# A minibinder against interferon regulatory factor 2-like

The binder covers a surface of interferon regulatory factor 2-like (Euteleostomi) made of an alanine- and histidine-bearing loop, the start of a nearby helix and a lysine-rich loop. It has 66 residues and lays its second and third helices across this patch.

Target sequence: MHQGRLRLRPWLEEQIDSGRHPGVVWLDQKIIFKIPWKHAARHGWNIEKDATLFRNWAIHTGRYKPGADKPDPKTWKANFRCALNSLTDVHELQDKSIKKGHNAFRVYTLLPHSKTVKRHKGICT

Starting binder: NGMSPATRARVMRKAREMRALLREGKPKHLERVFELFDQIEAEAPNDFVEYLEDLVMDYLMAIAAQ

Backbone model:
């Protein structure tokens, strides 16, 4: 019960449904979603606006304790990206993602768990 | 498409200047850092751009604490 912490995919679905993170939205309800991915080297980037999803994942996993830990948005973002990329039932739609420019964002699709396939990442033995 | 040798040299030269400014950690470098980032983003692979963005985040946190 104390360790009923949501894993990434159900946690992320809850975050998208909440509307709590500006620009983090369903593009196709419960199937395709968008995450803003604004570069820090752009005017208008704000840690309280553009890093909240990554920060809240770090809080959820116990990696960041507000008030005790120094804010580290690059680590929050990298850890979130790595965790999301490790999921076998969530895939980035590369052709719909805009990774450069002033309003970069990434688009992902959810796959049914019963259709999960083996990953081609280089950690196979 | 990959970078030509000339493009790679240009990107690396700008990245070297950018990293030197970031290491100095002074707020007065902010505009030049952003300018170099724009120029590199136009020619470099996204992985390299993300690496530089990480350094910019550290820089922004450092100057905000001054």
């Amino acid at each position: 019960m104390h360790q009923g912490r949501l894993r990434l995919r159900p946690w992320l679905e809850e975050q998208i449904d909440s509307g709590r993170h500006p620009g983090v939205v369903w593009l196709d309800q419960k199937i395709i979603f968008k995450i803003p991915w604004k570069h820090a080297a752009r005017h208008g980037w704000n840690i309280e606006k553009d890093a909240t999803l990554f920060r809240n994942w770090a809080i959820h996993t116990g990696r960041y304790k507000p008030g005790a830990d120094k804010p580290d948005p690059k680590t929050w973002k990298a850890n979130f990206r790595c965790a999301l990329n490790s999921l076998t039932d969530v895939h980035e739609l590369q052709d719909k993602s805009i990774k450069k420019g002033h309003n970069a964002f990434r688009v992902y699709t959810l796959l049914p768990h019963s259709k999960t396939v083996k990953r081609h990442k280089g950690i196979c033995t | 498409n990959g970078m030509s040798p000339a493009t790679r040299a240009r990107v690396m030269r700008k990245a070297r200047e950018m990293r030197a400014l970031l290491r100095e950690g002074k707020p007065k470098h902010l505009e030049r850092v952003f300018e170099l980032f724009d120029q590199i983003e136009a020619e470099a692979p996204n992985d390299f751009v993300e690496y530089l963005e990480d350094l910019v985040m550290d820089y922004l946190m450092a100057i905000a604490a001054q």

All structures and outcomes here come from a structural model, so they are plausible predictions that no measurement has checked. Each variant carries one binder mutation and is compared with the baseline, the best design up to that point.

## Around the target's H39

E41->W replaces a helix 2 glutamate that hydrogen-bonds to the target's H39, forms a salt bridge with R42 and holds the loop at K100 and G101. The variant scores far below the baseline, and the model cannot place it reliably. A bulky, uncharged indole probably cannot sustain this polar network.

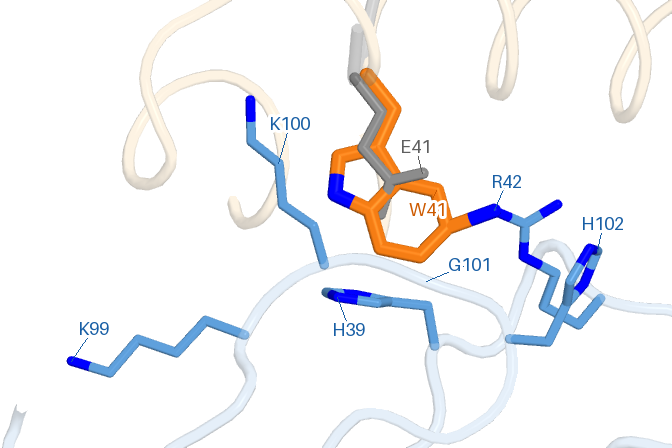
E41->W beside target H39, R42, K100 and G101, with the old side chain gray, the new one orange and target residues blue. Dashes in these pictures mark polar contacts in a single prediction; the text follows the consensus of the predictions, so the two can differ.

On helix 3, E53->Q alters a glutamate that lies against the target's H39 and A40, hydrogen-bonds to both and pairs with K77. The prediction is essentially unchanged. Glutamine keeps the H39 packing and the bond to the A40 backbone, while the binder's E50 and D54 take over the pairing with K77, which may offset the lost charge.

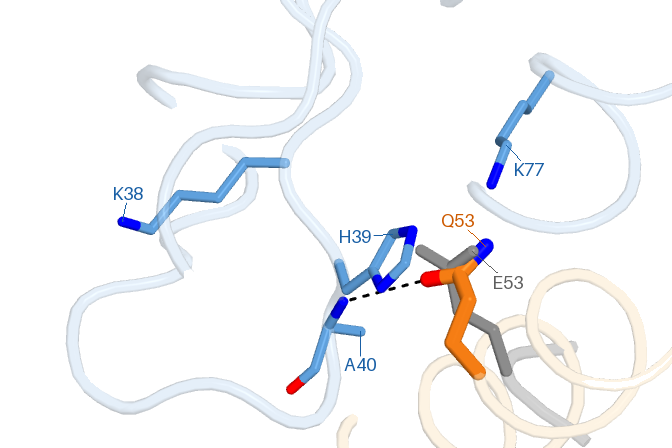
E53->Q with target H39, A40 and K77.

The binder's N46 rests on the target's K99, and N46->Y puts a ring there. This variant scores level with the baseline. Tyrosine keeps K99, reaches H39 and hydrogen-bonds to R106, but the added contacts bring no evident benefit.

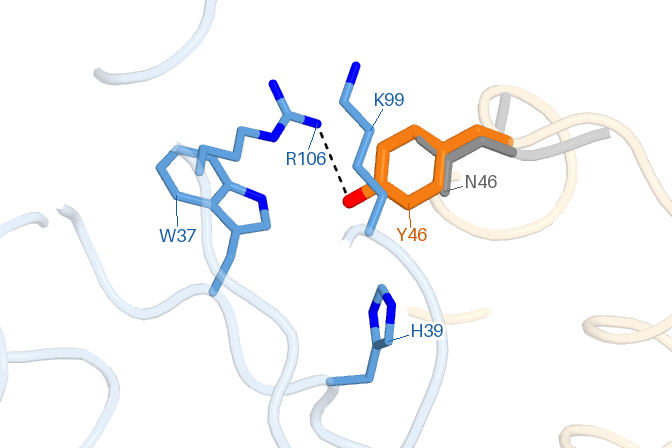
N46->Y among target W37, H39, K99 and R106.

E53->F swaps the carboxylate that engages the target's H39, A40 and K77 for a phenyl ring. It is a far poorer predicted binder, with no dependable docking. Unlike glutamine, phenylalanine cannot hydrogen-bond through its side chain, and it is probably too large for the site.

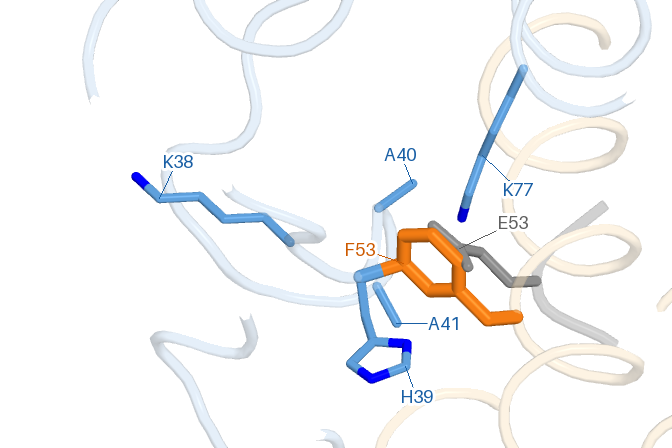
E53->F next to target H39, A40, A41 and K77.

## The nonpolar patch from target A40 to P73

L60->V shortens a leucine that touches the target's A40 and W45. The calculation disfavors it. Valine retains only W45, and the binder's E53 and V56 also lose their packing against A40, suggesting that leucine's reach helps seat helix 3.

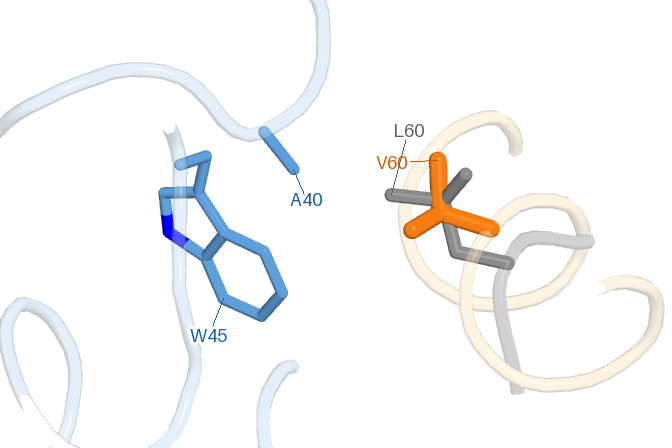
L60->V with target A40 and W45.

The binder's M57 lies among the target's A40, P73, K74 and K77. With M57->I, the design is predicted to bind worse, and its position on the target becomes uncertain. Isoleucine is also hydrophobic, so the likely problem is its shorter, branched shape.

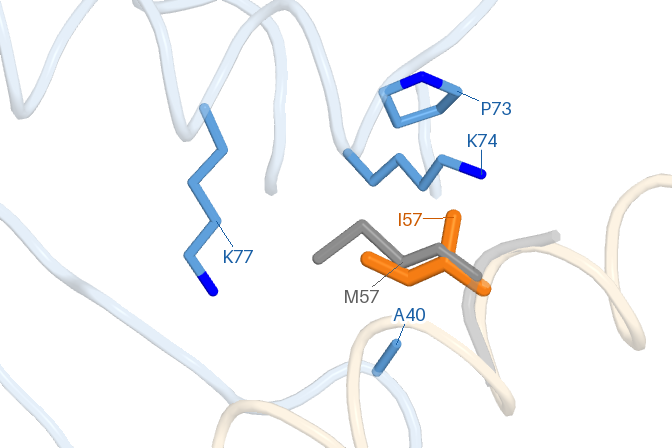
M57->I amid target A40, P73, K74 and K77.

Back on helix 2, F34->I removes a ring that leans on the target's A41 and H43. The variant scores above the baseline and replaces it. Isoleucine touches only H43, while the binder's M57 gains contact with the target's W45. A smaller residue here may let the neighboring surfaces settle together.

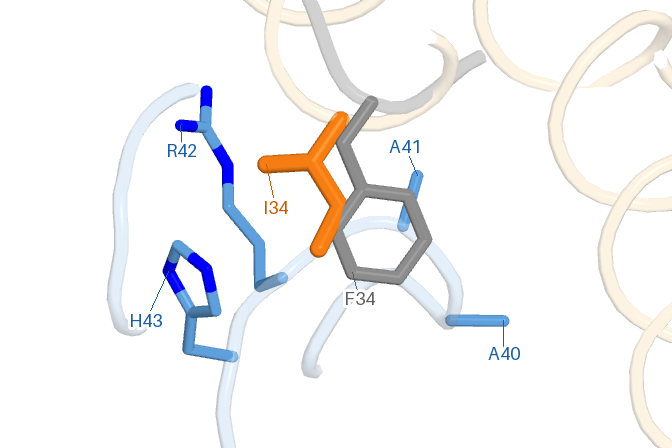
F34->I beside target A40, A41, R42 and H43.

With I34 in place, M61->K puts a charge where methionine covers the target's I47 and P73. Predicted binding falls sharply, and no trustworthy complex emerges. Burying lysine against nonpolar residues is probably costly, especially on a target face already rich in positive charge.

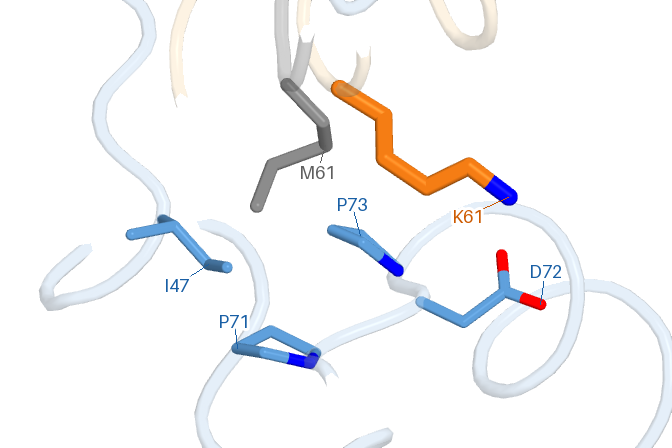
M61->K near target I47, D72 and P73.

L60->W enlarges the side chain resting on the target's A40 and W45. It scores below the baseline, although tryptophan keeps W45 and hydrogen-bonds to the A40 backbone. Both valine and tryptophan give up the nonpolar contact with A40, which may be leucine's advantage.

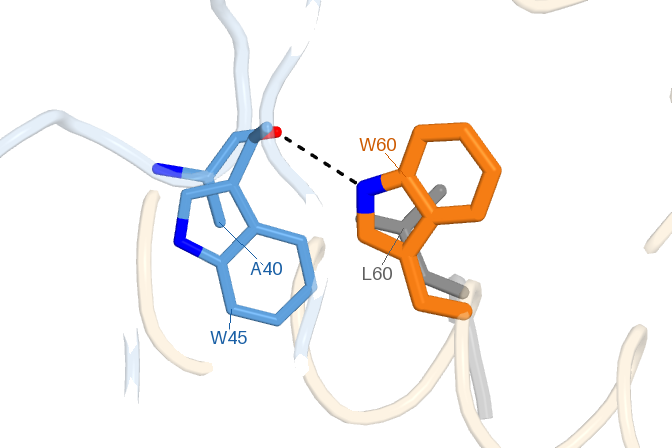
L60->W with target A40 and W45.

M57->Q introduces an amide where methionine now meets the target's A40, W45, P73 and K74. The calculation strongly disfavors it and finds no convincing placement. Glutamine has nearly the same length and flexibility, so its polarity is the likely cause.

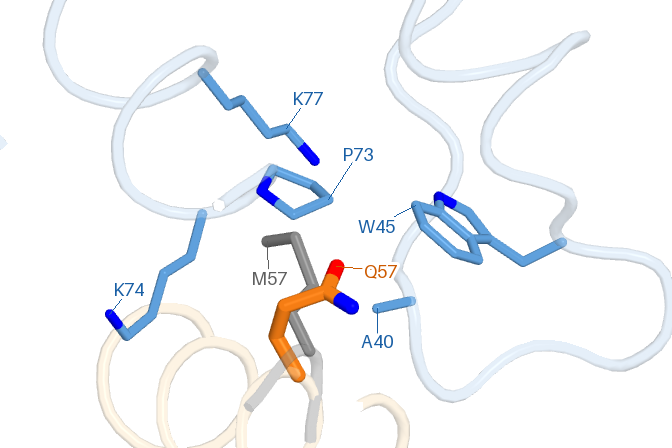
M57->Q among target A40, W45, P73, K74 and K77.

## Helix 3 across target A40 and K74

E53->W puts an indole in place of the glutamate bonded to the target's H39, A40 and K77. The variant is predicted to bind far worse, and its binding mode is unresolved. As with phenylalanine, there seems to be no room for a ring against this loop.

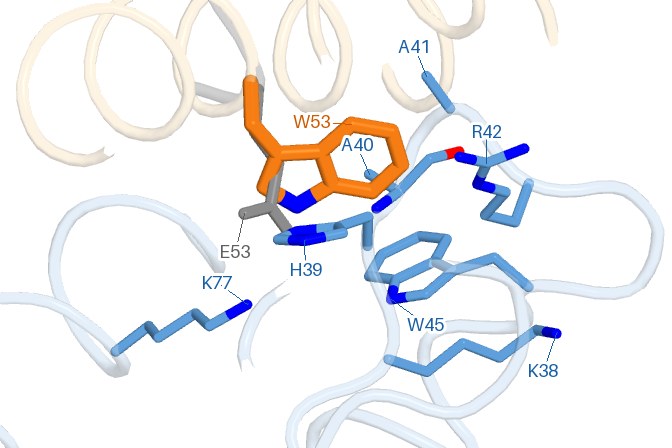
E53->W laid onto the earlier design's pose, with target H39, A40, A41, W45 and K77.

V56->I adds a single carbon to a valine that sits on the target's A40 and A41. The result is a far poorer predicted binder. Isoleucine still touches both alanines, but the binder's E31 and I34 lose the target's H43, and M57 loses W45. The extra bulk plausibly wedges a tight interface apart.

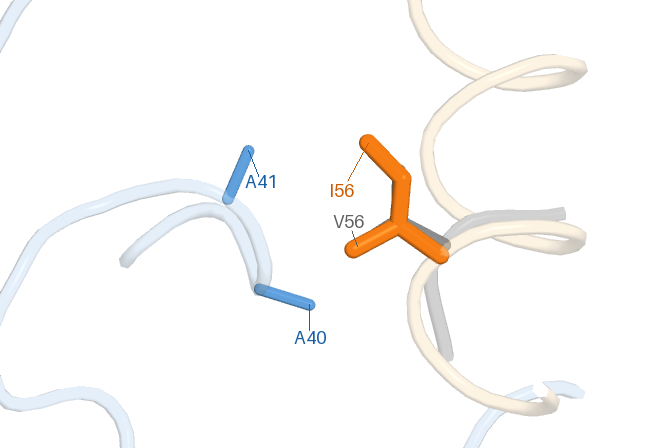
V56->I against target A40 and A41.

D58->E lengthens an aspartate that pairs with the target's K74 but also lies near its negatively charged D72. This one scores below the baseline. Glutamate keeps the salt bridge and avoids the close approach to D72, so the contacts do not explain the decline.

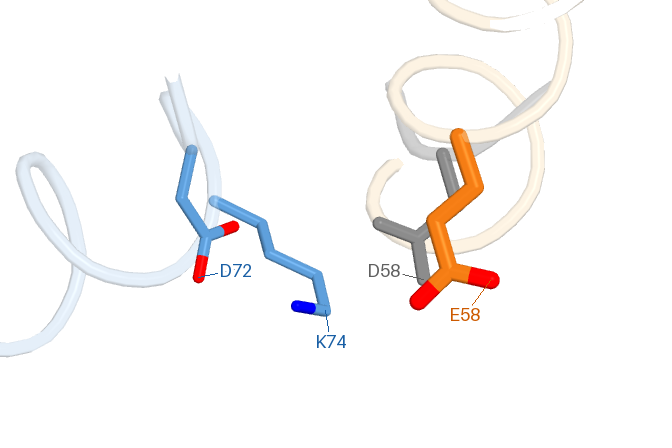
D58->E with target D72 and K74.

E53->D keeps the charge facing the target's H39, A40 and K77 on a chain one carbon shorter. It is predicted to bind far better and becomes the baseline, with I34 retained. Aspartate keeps the K77 salt bridge and hydrogen-bonds to the backbone of both A40 and A41. The target's H39 trades its bonds with binder positions 41 and 53 for one with E50, which also gains the target's W37 and K77. The shorter acid probably fits the loop backbone more closely and lets the surrounding network rearrange.

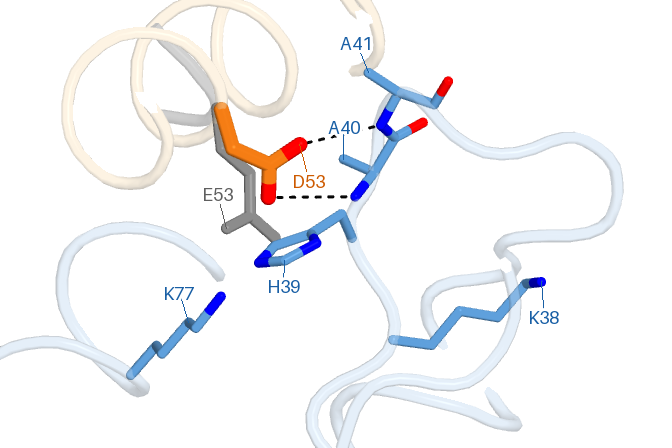
E53->D with target H39, A40, A41 and K77.

## The target's R42

D38->E extends the helix 2 aspartate that forms a salt bridge with the target's R42. The calculation is indifferent, and D38 stays. The bridge persists, though the binder's F37 slips off R42. A flexible arginine can presumably meet either acid.

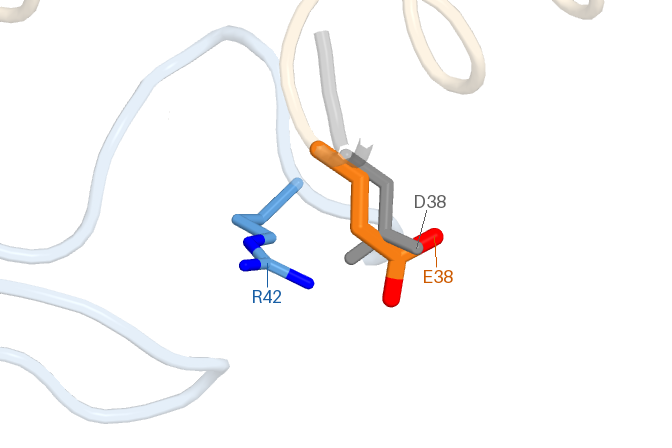
D38->E opposite target R42.

E41->D shortens a glutamate that, in this baseline, engages the target's R42, K100 and G101 but no longer H39. The calculation favors it, so D41 is carried forward with I34 and D53. All three partners are kept. The binder's D38 now also packs against R42, its A44 makes a backbone hydrogen bond with K100, and its N46 bonds to R106. The shorter link may draw the lysine-rich loop closer.

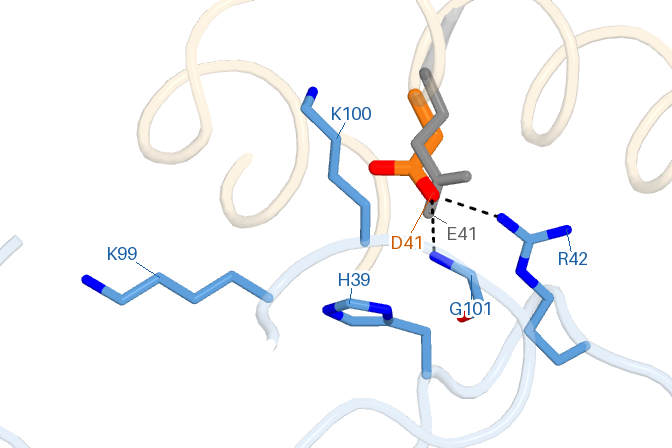
E41->D beside target H39, R42, K100 and G101.

## The pocket beside target W45

M57->W places a large ring where methionine touches the target's A40, W45, P73, K74 and K77. The variant is a poorer predicted binder. Tryptophan keeps these partners and reaches the target's A51 and F54, but the binder's D53 loses its A40 packing and its bond to A41, and I34 shifts from H43 to A41. Filling the pocket more deeply seems to disturb the fit next door.

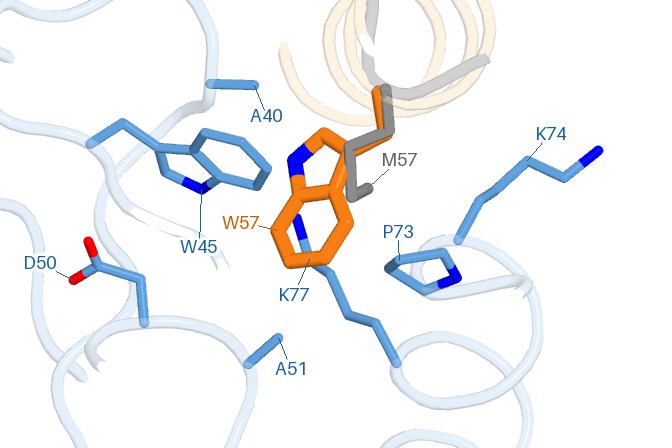
M57->W among target A40, W45, A51, P73, K74 and K77.

## The edge at target K99 and K100

N46->Q lengthens an asparagine that rests on the target's K99 and now bonds to R106. It scores about the same as the baseline and is not kept. Glutamine bonds instead to K100 and the K99 backbone, while the binder's E50 and D54 lose their links to the target's W37 and R81, respectively. The gains and losses may simply cancel.

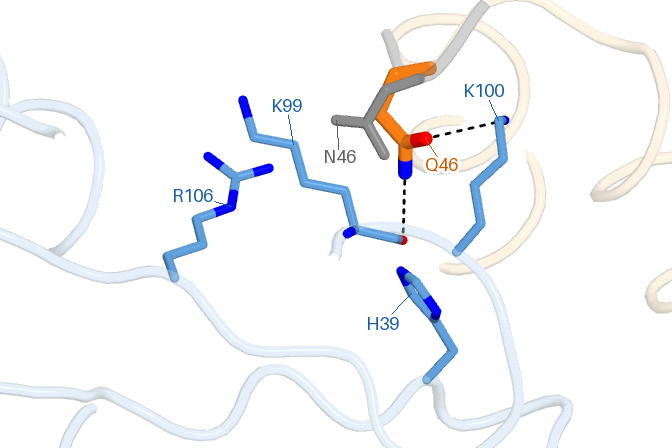
N46->Q with target H39, K99, K100 and R106.

A42->Q enlarges a binder alanine that only grazes the target's K100. Predicted binding hardly moves, and alanine stays. Glutamine makes the same glancing contact, as expected of a peripheral position, and the loss of the bridge from binder D54 to target R81 has no apparent cost.

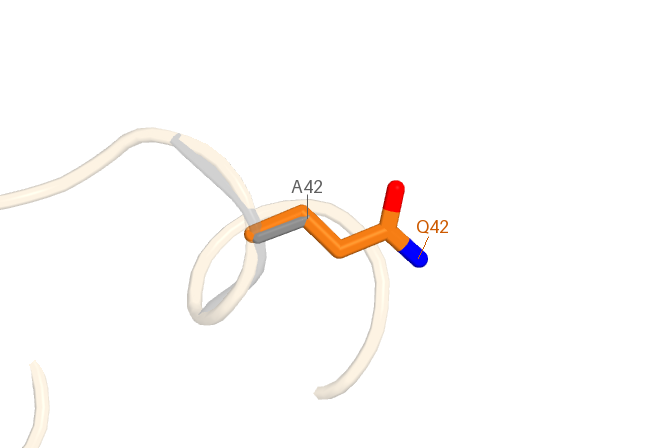
A42->Q, with no target residue near enough to be drawn.

## The interface as a whole

The best design combines F34->I, E41->D and E53->D. It scores far above the starting binder, and its interface is modelled with confidence.

Final binder: NGMSPATRARVMRKAREMRALLREGKPKHLERVIELFDQIDAEAPNDFVEYLDDLVMDYLMAIAAQ

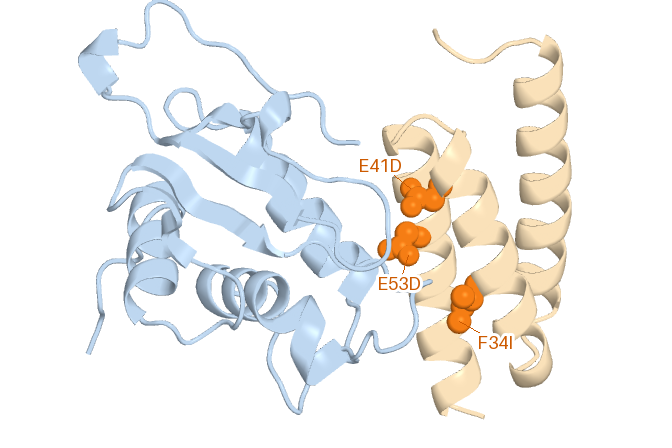
The final complex, with the target pale blue, the binder pale orange and the side chains that differ from the start as orange spheres.

The predictions favor short acids at two anchor points: binder D53 against the target's A40 and A41 backbone and K77, and binder D41 between the target's R42 and its lysine-rich loop. Every aromatic tried at these positions is strongly disfavored. Around them, the binder's D38, E50, D54 and D58 meet the target's basic residues. Either acid serves at 38, while aspartate is preferred at 58.

On the nonpolar patch, the calculation rewards a close fit more than added bulk. It prefers valine to isoleucine at binder position 56, flexible methionine at 57, leucine at 60, methionine to lysine at 61, and isoleucine to phenylalanine at 34. Positions 42 and 46 tolerate the substitutions tried. The predictions argue against burying polar groups in this patch, shortening the side chains at 57 and 60, and crowding the target's A40 and A41, even when a larger residue makes new contacts.